Target, a BD-FAE-like domain-containing protein from Blautia sp. An46: MKSSTGENSEIQTAAHGQVDAGTRQIFYLWEEGNMPSETEYTENNGGYADDPGFRPTVRTFPVPEETEVKGAVLICAGGAFQYRSDQYEGTPVAEALSQRGYQSFVVDYRLRPYTQEEGALDLARAVRFVRSHGEEYGIDQEDIAVMGFSAYLFCIRNQGSFCRGI

Starting binder, a nanobody (VHH): QVQLQESGGGSVQAGGSLTLSCAASGYDYERIFMGWFRQAPGKENEGVAAIYYDDDKTTYADSVKGRFTISRDNAKDTVYLRMNSLKPEDTAIYYCASLSVDSERHKIEMYWGQGTQVTVSS

A model of the two together, with the target as the first chain:
Amino acid sequence: MKSSTGENSEIQTAAHGQVDAGTRQIFYLWEEGNMPSETEYTENNGGYADDPGFRPTVRTFPVPEETEVKGAVLICAGGAFQYRSDQYEGTPVAEALSQRGYQSFVVDYRLRPYTQEEGALDLARAVRFVRSHGEEYGIDQEDIAVMGFSAYLFCIRNQGSFCRGI
Amino acid sequence: QVQLQESGGGSVQAGGSLTLSCAASGYDYERIFMGWFRQAPGKENEGVAAIYYDDDKTTYADSVKGRFTISRDNAKDTVYLRMNSLKPEDTAIYYCASLSVDSERHKIEMYWGQGTQVTVSS
């Protein structure tokens, strides 16, 4: 019996990782040292959710083997760009949609003190990762949607396009 | 196609209670969850509570846990948010939302109500 609880001995990168579309995986979106950044963030004085060593990730939630793959969805949990409200807008959404045939990907993008533009680069990187692995995930590029739950980035499109938020 | 109608908003003093209702109509699609989001003036939209239709799992924002309860009545296709121990910080427009899957068109759809105002005075 495989253990999925709490043990992750190695997190791979999006550039060099081995995709296994049948298991939940975590990928760092950027190689160490290659994360694009204009923000100098060296010390968390207690006001930010993430410490300076935070590395953006994408977490995968595969469609069950018996279920028809209908597309993919990248999910950005909201939280006023101050938190990722994963318990409301991330993992539970990904779990529900994957059971319905959508290869689901929760993007743990950068938050304050980084800019929203820097966080958007993380999302763009995650989209490129999913698109480049369409064969492994059993999806066409046109069947990739992005979903956000904040006022700045709320979008649901099944045509591979980004939508504006409210 | 899907229409969501909120009701039950209003004004109340701190410590008071309100119950919001959201009636859904016109669904052809497989529903994932229904829930509540709120937006205070000058603030971003934030999730408050959701209920998932497959297993009735509920989720809550940390700021409302223990005070708010989401529930549904399948016969009326209605979701409720019971809000107790209200604080001035709970003042916002509350929006009902529904996430659904249209398997025939391979679309994931999210629908919003028009919102209902909740005002909590100190």

The site spans helical residues from Gln87 to Arg100, strand residues such as Val73, Tyr102 and Met147, and loops carrying Lys70 and Phe149. It mixes hydrophobic, polar and charged side chains.

All structures and binding changes here are computed from predicted interfaces, and none is measured. Each step mutates the template, meaning the best binder so far, and is compared with it. Numbering runs sequentially along each chain, with no antibody scheme.

## Step 1: Y52N/L99E

Tyr52 sits in the binder's CDR2 and Leu99 in CDR3. The model cannot place the starting design reliably, so neither has known contacts.

As a result of Y52N/L99E, predicted affinity decreases. The placement remains uncertain, leaving no contacts to explain why, and both mutations are dropped.

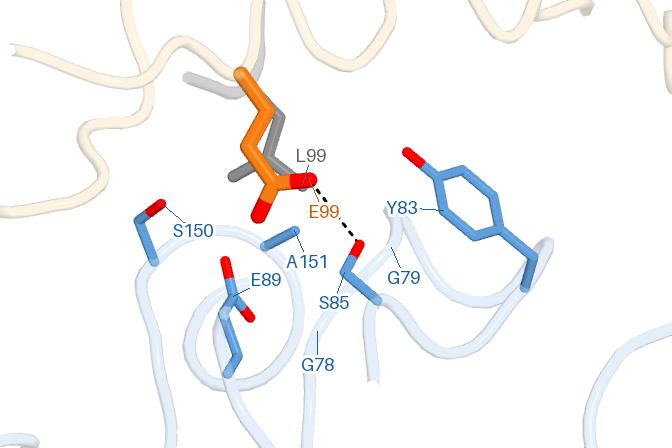
L99E near target Tyr83, Glu89 and Ser150, with the old binder overlaid on the new pose (old side chain gray, new orange, target blue). Each close-up shows one of several predicted models, with close polar atoms joined by dashes; the text counts only contacts that most of the models share.

## Step 2: Y52S

The same tyrosine now becomes a small serine, with no other change.

Owing to Y52S, the modelled complex strengthens, and this becomes the template. Ser52 makes no lasting contact with the target, so the benefit may come from removing a ring that was in the way.

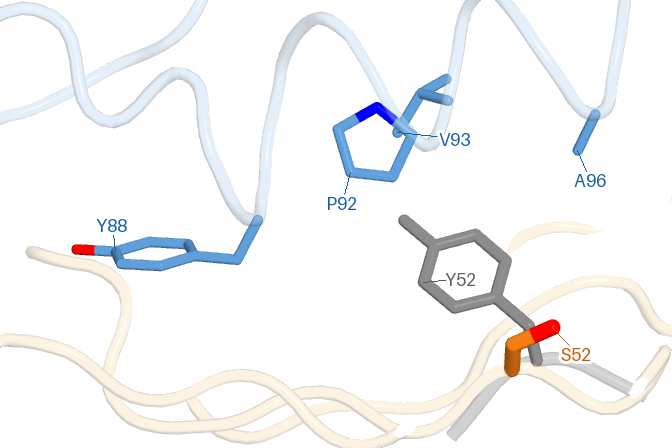
Y52S beside target Tyr88, Pro92, Val93 and Ala96.

## Step 3: E30S

Glu30, in the binder's CDR1, forms a salt bridge with target Arg100.

After E30S, predicted binding deteriorates sharply, and the binder no longer has a dependable position. Serine is short and neutral, so the lost charge pair is the likely cause. Glu30 stays.

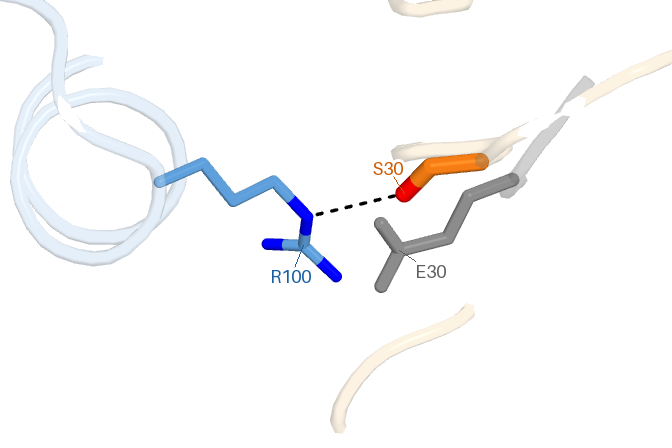
E30S and target Arg100.

## Step 4: T59Q/R105L

The binder's Thr59 (CDR2) rests against target Tyr88, while Arg105 (CDR3) only grazes target Gln159.

As a result of this pair, computed affinity falls. Gln59 still meets Tyr88, and Leu105 finds no regular partner. Such small contact changes do not explain the decline. Neither mutation is kept.

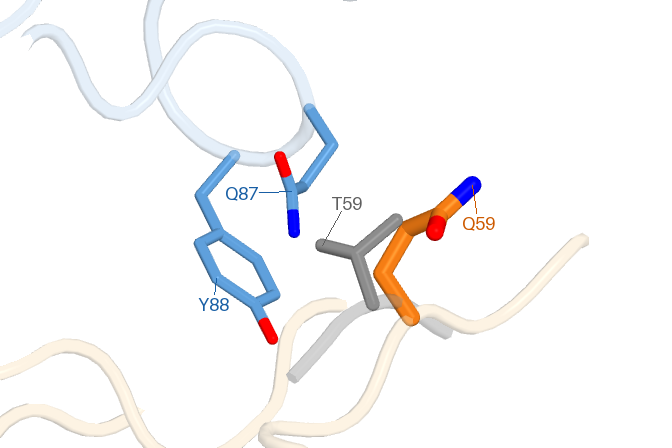
T59Q with target Gln87 and Tyr88.

## Step 5: I32A/F33E/S103Y

In CDR1, Ile32 leans on target Arg100, and Phe33 covers target Pro92, Val93 and Ala96. Ser103, in CDR3, brushes target Lys70.

Owing to these mutations, the predicted complex weakens greatly and loses its defined arrangement. Shrinking one hydrophobic residue, charging another and adding a bulky ring could each contribute. The template is unchanged.

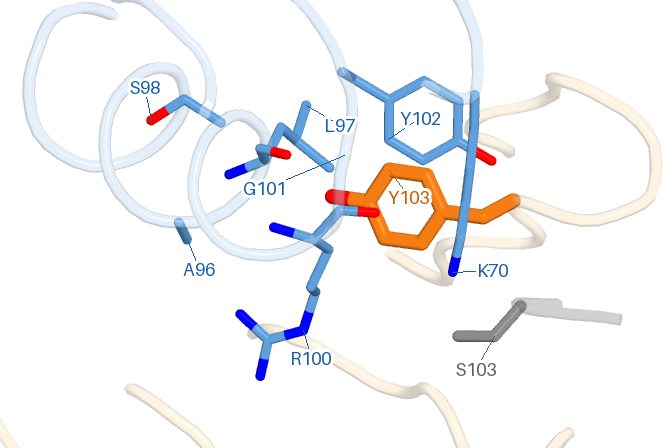
S103Y overlaid on the template's pose, near target Lys70, Arg100 and Tyr102.

## Step 6: S52H/H106R/Y111V

The binder's His106 (CDR3) lies against target Lys70. Ser52 and Tyr111 (CDR3) have no consistent partners.

With all three mutations, predicted binding improves, and they are carried forward. His52 hydrogen-bonds to the backbone of target Tyr88 and presses against that residue and Pro92. Arg106 keeps the Lys70 contact, adding a hydrogen bond to its backbone and a salt bridge to target Asp143.

Val111 makes no sustained contact, and binder Phe33 loses its hold on Pro92, Val93 and Ala96. The new polar bonds may outweigh that loss, but this step cannot apportion credit.

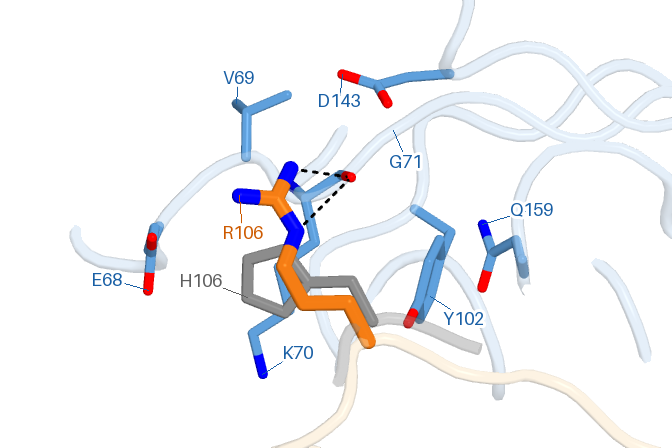
H106R among target Glu68, Val69, Lys70 and Asp143.

## Step 7: I32M/V101L/S103H

The binder's Ile32 touches target Ala96 and Arg100, Val101 (CDR3) also touches Arg100, and Ser103 hydrogen-bonds to target Lys70.

As a result of the three mutations, predicted affinity drops steeply, with no trustworthy placement. Each replacement is longer or bulkier, so crowding is plausible, though no single culprit emerges. All are discarded.

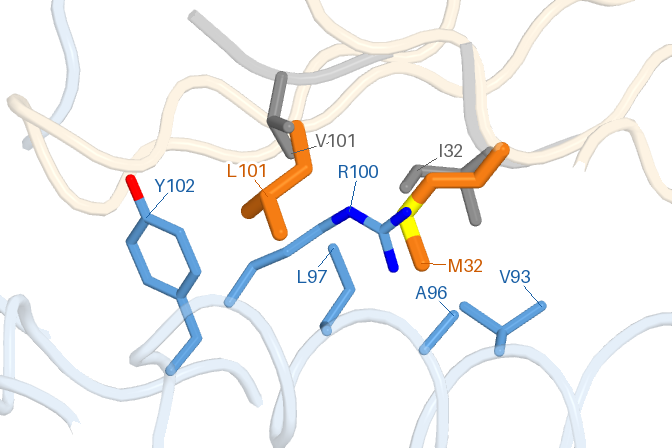
I32M/V101L overlaid on the template's pose, beside target Ala96, Leu97 and Arg100.

## Step 8: I108H

Ile108, in the binder's CDR3, nestles among target Leu97, Tyr102 and Ile156.

Owing to I108H, the modelled complex weakens severely and its geometry becomes uncertain. A flat, polar imidazole is probably a poor substitute for a branched hydrocarbon in this greasy patch. Ile108 stays.

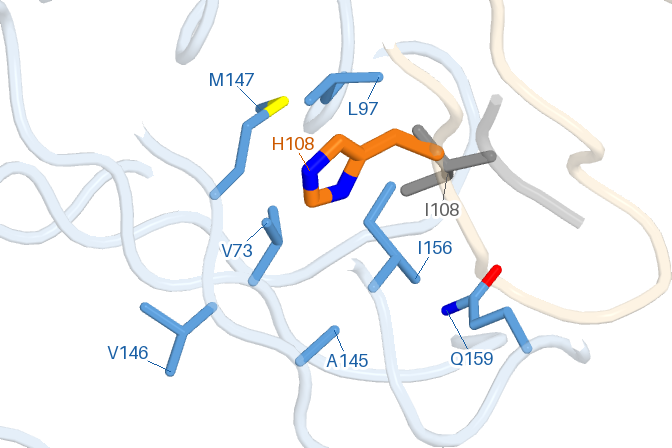
I108H overlaid on the template's pose, among target Val73, Leu97, Met147 and Ile156.

## Step 9: D54S

The binder's Asp54 (CDR2) makes a second salt bridge to target Arg100.

After D54S, predicted binding worsens, and the mutation is dropped. Ser54 has no stable partner, which suggests the charge pair helps. The penalty is milder than it was for serine at position 30.

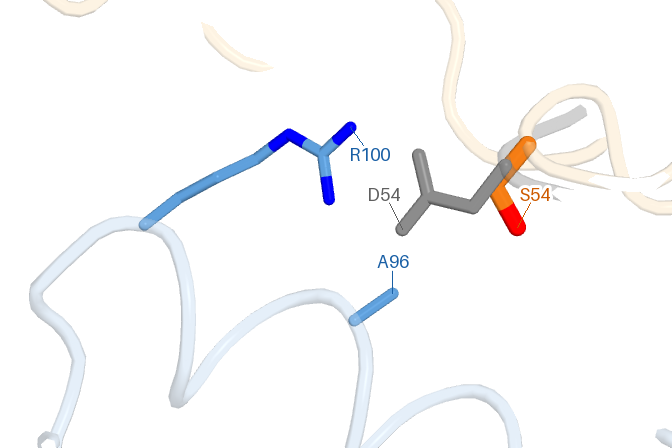
D54S near target Ala96 and Arg100.

## Step 10: D54E

Asp54 now becomes glutamate, offering target Arg100 the same charge on a longer side chain.

As a result of D54E, predicted affinity decreases. The salt bridge survives, but binder Glu46 loses a hydrogen bond to target Tyr83, and binder His52 leaves target Pro92. The extra methylene may nudge the binder out of register, so length seems to matter alongside charge. Asp54 remains.

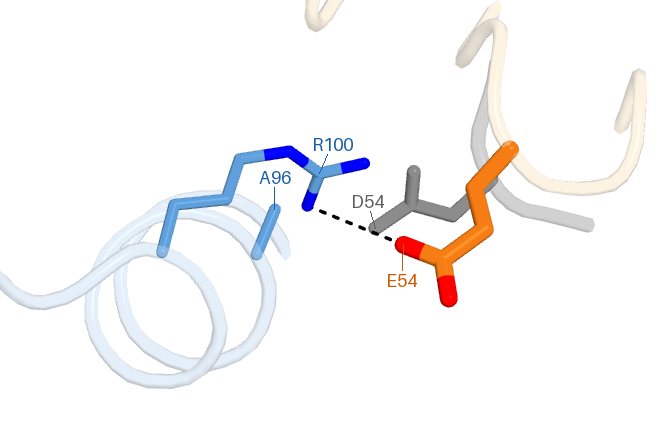
D54E near target Ala96 and Arg100.

## Step 11: L99A

The binder's Leu99 sits against target Val93 and Met147.

Owing to L99A, the computed complex weakens drastically and cannot be placed reliably. Alanine's lone methyl probably leaves a gap between these hydrophobic residues. Leu99 is retained.

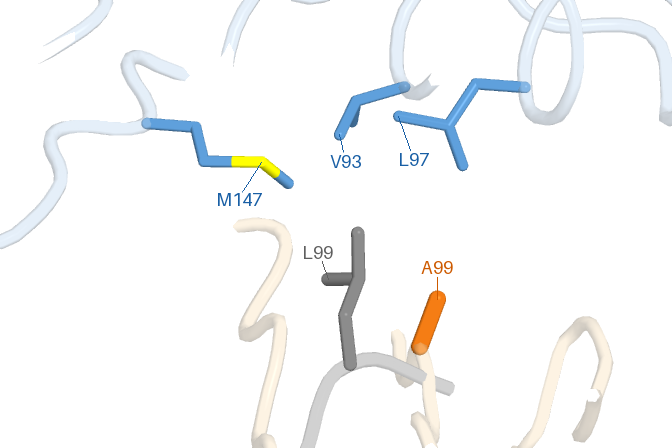
L99A with target Val93, Leu97 and Met147.

## Step 12: R106H

This reverses one mutation from step 6. Arg106 contacts target Lys70, hydrogen-bonds to its backbone and pairs with target Asp143.

After R106H, predicted binding remains comparable, and the template keeps arginine. His106 preserves only the side-by-side contact with Lys70. The polar bonds apparently add little, perhaps because water competes for them. The gain in step 6 therefore more likely came from S52H, Y111V or both.

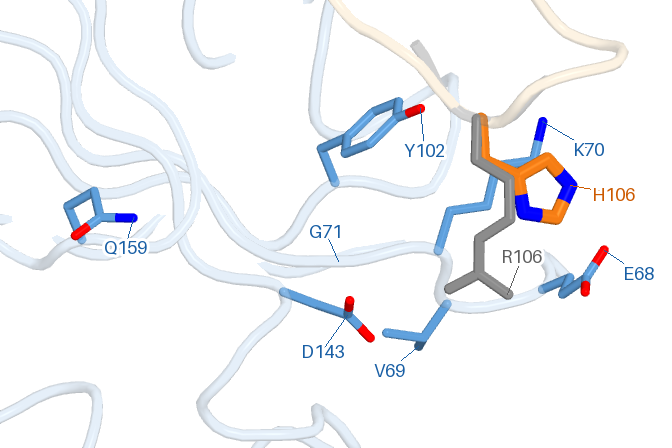
R106H among target Glu68, Val69, Lys70 and Asp143.

## Step 13: I32E/D54W/I108L

In the template, Ile32 meets target Ala96 and Arg100, Asp54 pairs with Arg100, and Ile108 contacts target Leu97, Tyr102 and Ile156.

As a result of these mutations, predicted affinity plunges and no convincing pose remains. A hydrophobic contact gains a charge and a salt bridge gives way to a large ring, so the conservative I108L cannot be judged separately. None is kept.

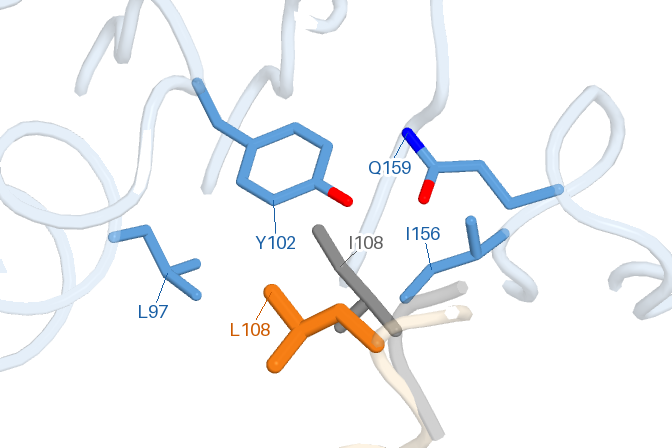
I108L overlaid on the template's pose, near target Leu97, Tyr102 and Ile156.

## Step 14: E30D

The binder's Glu30 both lies along target Arg100 and forms a salt bridge with it. Aspartate is one methylene shorter.

Owing to E30D, the predicted complex strengthens, giving a new template. Asp30 keeps both interactions. Binder Ile32 now reaches target Leu97 and the backbone of binder Arg106 hydrogen-bonds to target Tyr102, although Ser103 loses its bond to target Lys70. The shorter acid may let the binder settle closer while preserving the charge that serine lacked.

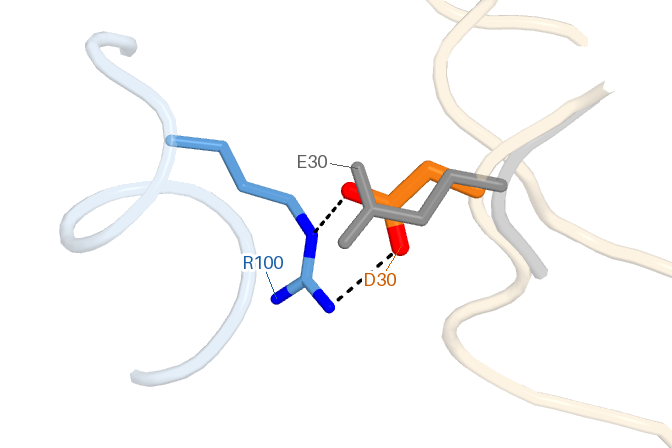
E30D and target Arg100.

## Step 15: H52G/T59S/L99V

The binder's His52 bonds to the backbone of target Tyr88 and touches Pro92. Thr59 rests on target Gln87 and Tyr88, and Leu99 on target Val93 and Met147.

After these mutations, modelled binding deteriorates greatly, and the placement becomes unreliable. All three shrink a contacting side chain, probably stripping away too much surface, though their shares are unknown. The template stands.

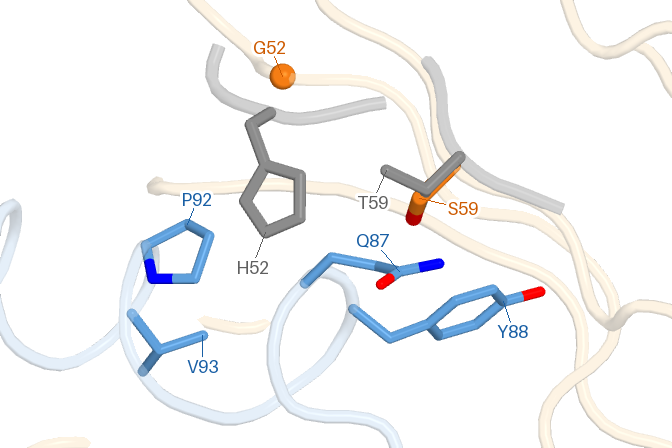
H52G/T59S overlaid on the template's pose, near target Gln87, Tyr88 and Pro92.

## Step 16: D55G/L99I

The binder's Asp55 (CDR2) has no persistent target contact, while Leu99 contacts target Val93 and Met147.

As a result of D55G/L99I, predicted affinity increases, and both mutations are kept. Ile99 holds the same partners and adds target Phe149, which binder Phe33 now touches too. Binder Ser103 regains its bond to target Lys70, and the backbone of binder Lys107 bonds to target Tyr102.

Isoleucine may fit better by rearranging the same hydrophobic bulk. Gly55 makes no regular contact but could relax its loop, so either mutation may be responsible.

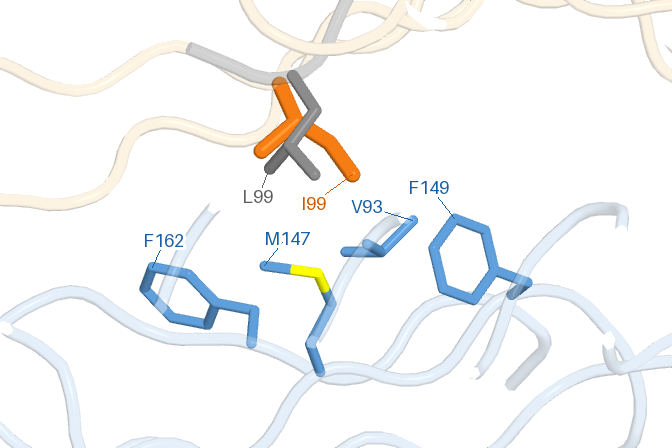
L99I among target Val93, Met147, Phe149 and Phe162.

## What the target asks of a binder

The best design carries E30D/Y52H/D55G/L99I/H106R/Y111V. It is predicted to bind far better than the start, with a confidently modelled interface.

Final sequence: QVQLQESGGGSVQAGGSLTLSCAASGYDYDRIFMGWFRQAPGKENEGVAAIHYDGDKTTYADSVKGRFTISRDNAKDTVYLRMNSLKPEDTAIYYCASISVDSERRKIEMVWGQGTQVTVSS

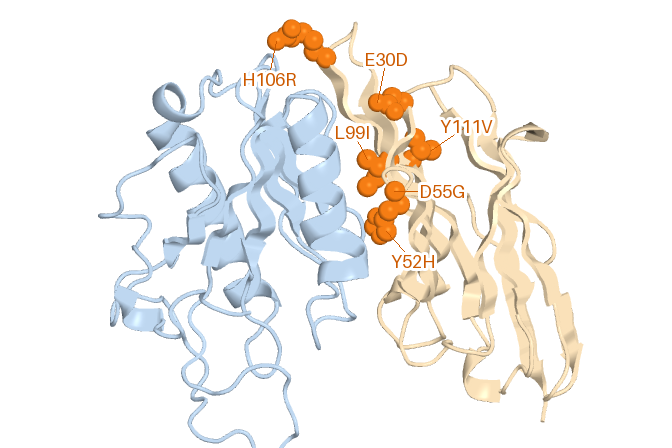
The whole final complex, with the target pale blue, the binder pale orange and the changed side chains as orange spheres.

The predictions favor short acids around target Arg100. Aspartate is the best residue tried at both binder positions 30 and 54, with Ile32 and Val101 providing nonpolar contact alongside.

They also favor substantial aliphatic side chains in CDR3: Ile99 against target Val93, Met147 and Phe149, and Ile108 against target Val73, Leu97 and Tyr102. Binder Phe33, Met110 and framework Phe37 further surround Phe149, though their individual contributions are untested.

Near target Tyr88, the favored design offers His52 for a backbone hydrogen bond and Thr59 for close contact. Near target Lys70, it keeps a small Ser103. Position 106 accepts histidine or arginine, the latter now pairing with target Glu68.

The predictions argue against neutralizing or lengthening either acid, cutting position 99 down to alanine, putting a polar ring at 108, or changing the size of several contacting side chains at once.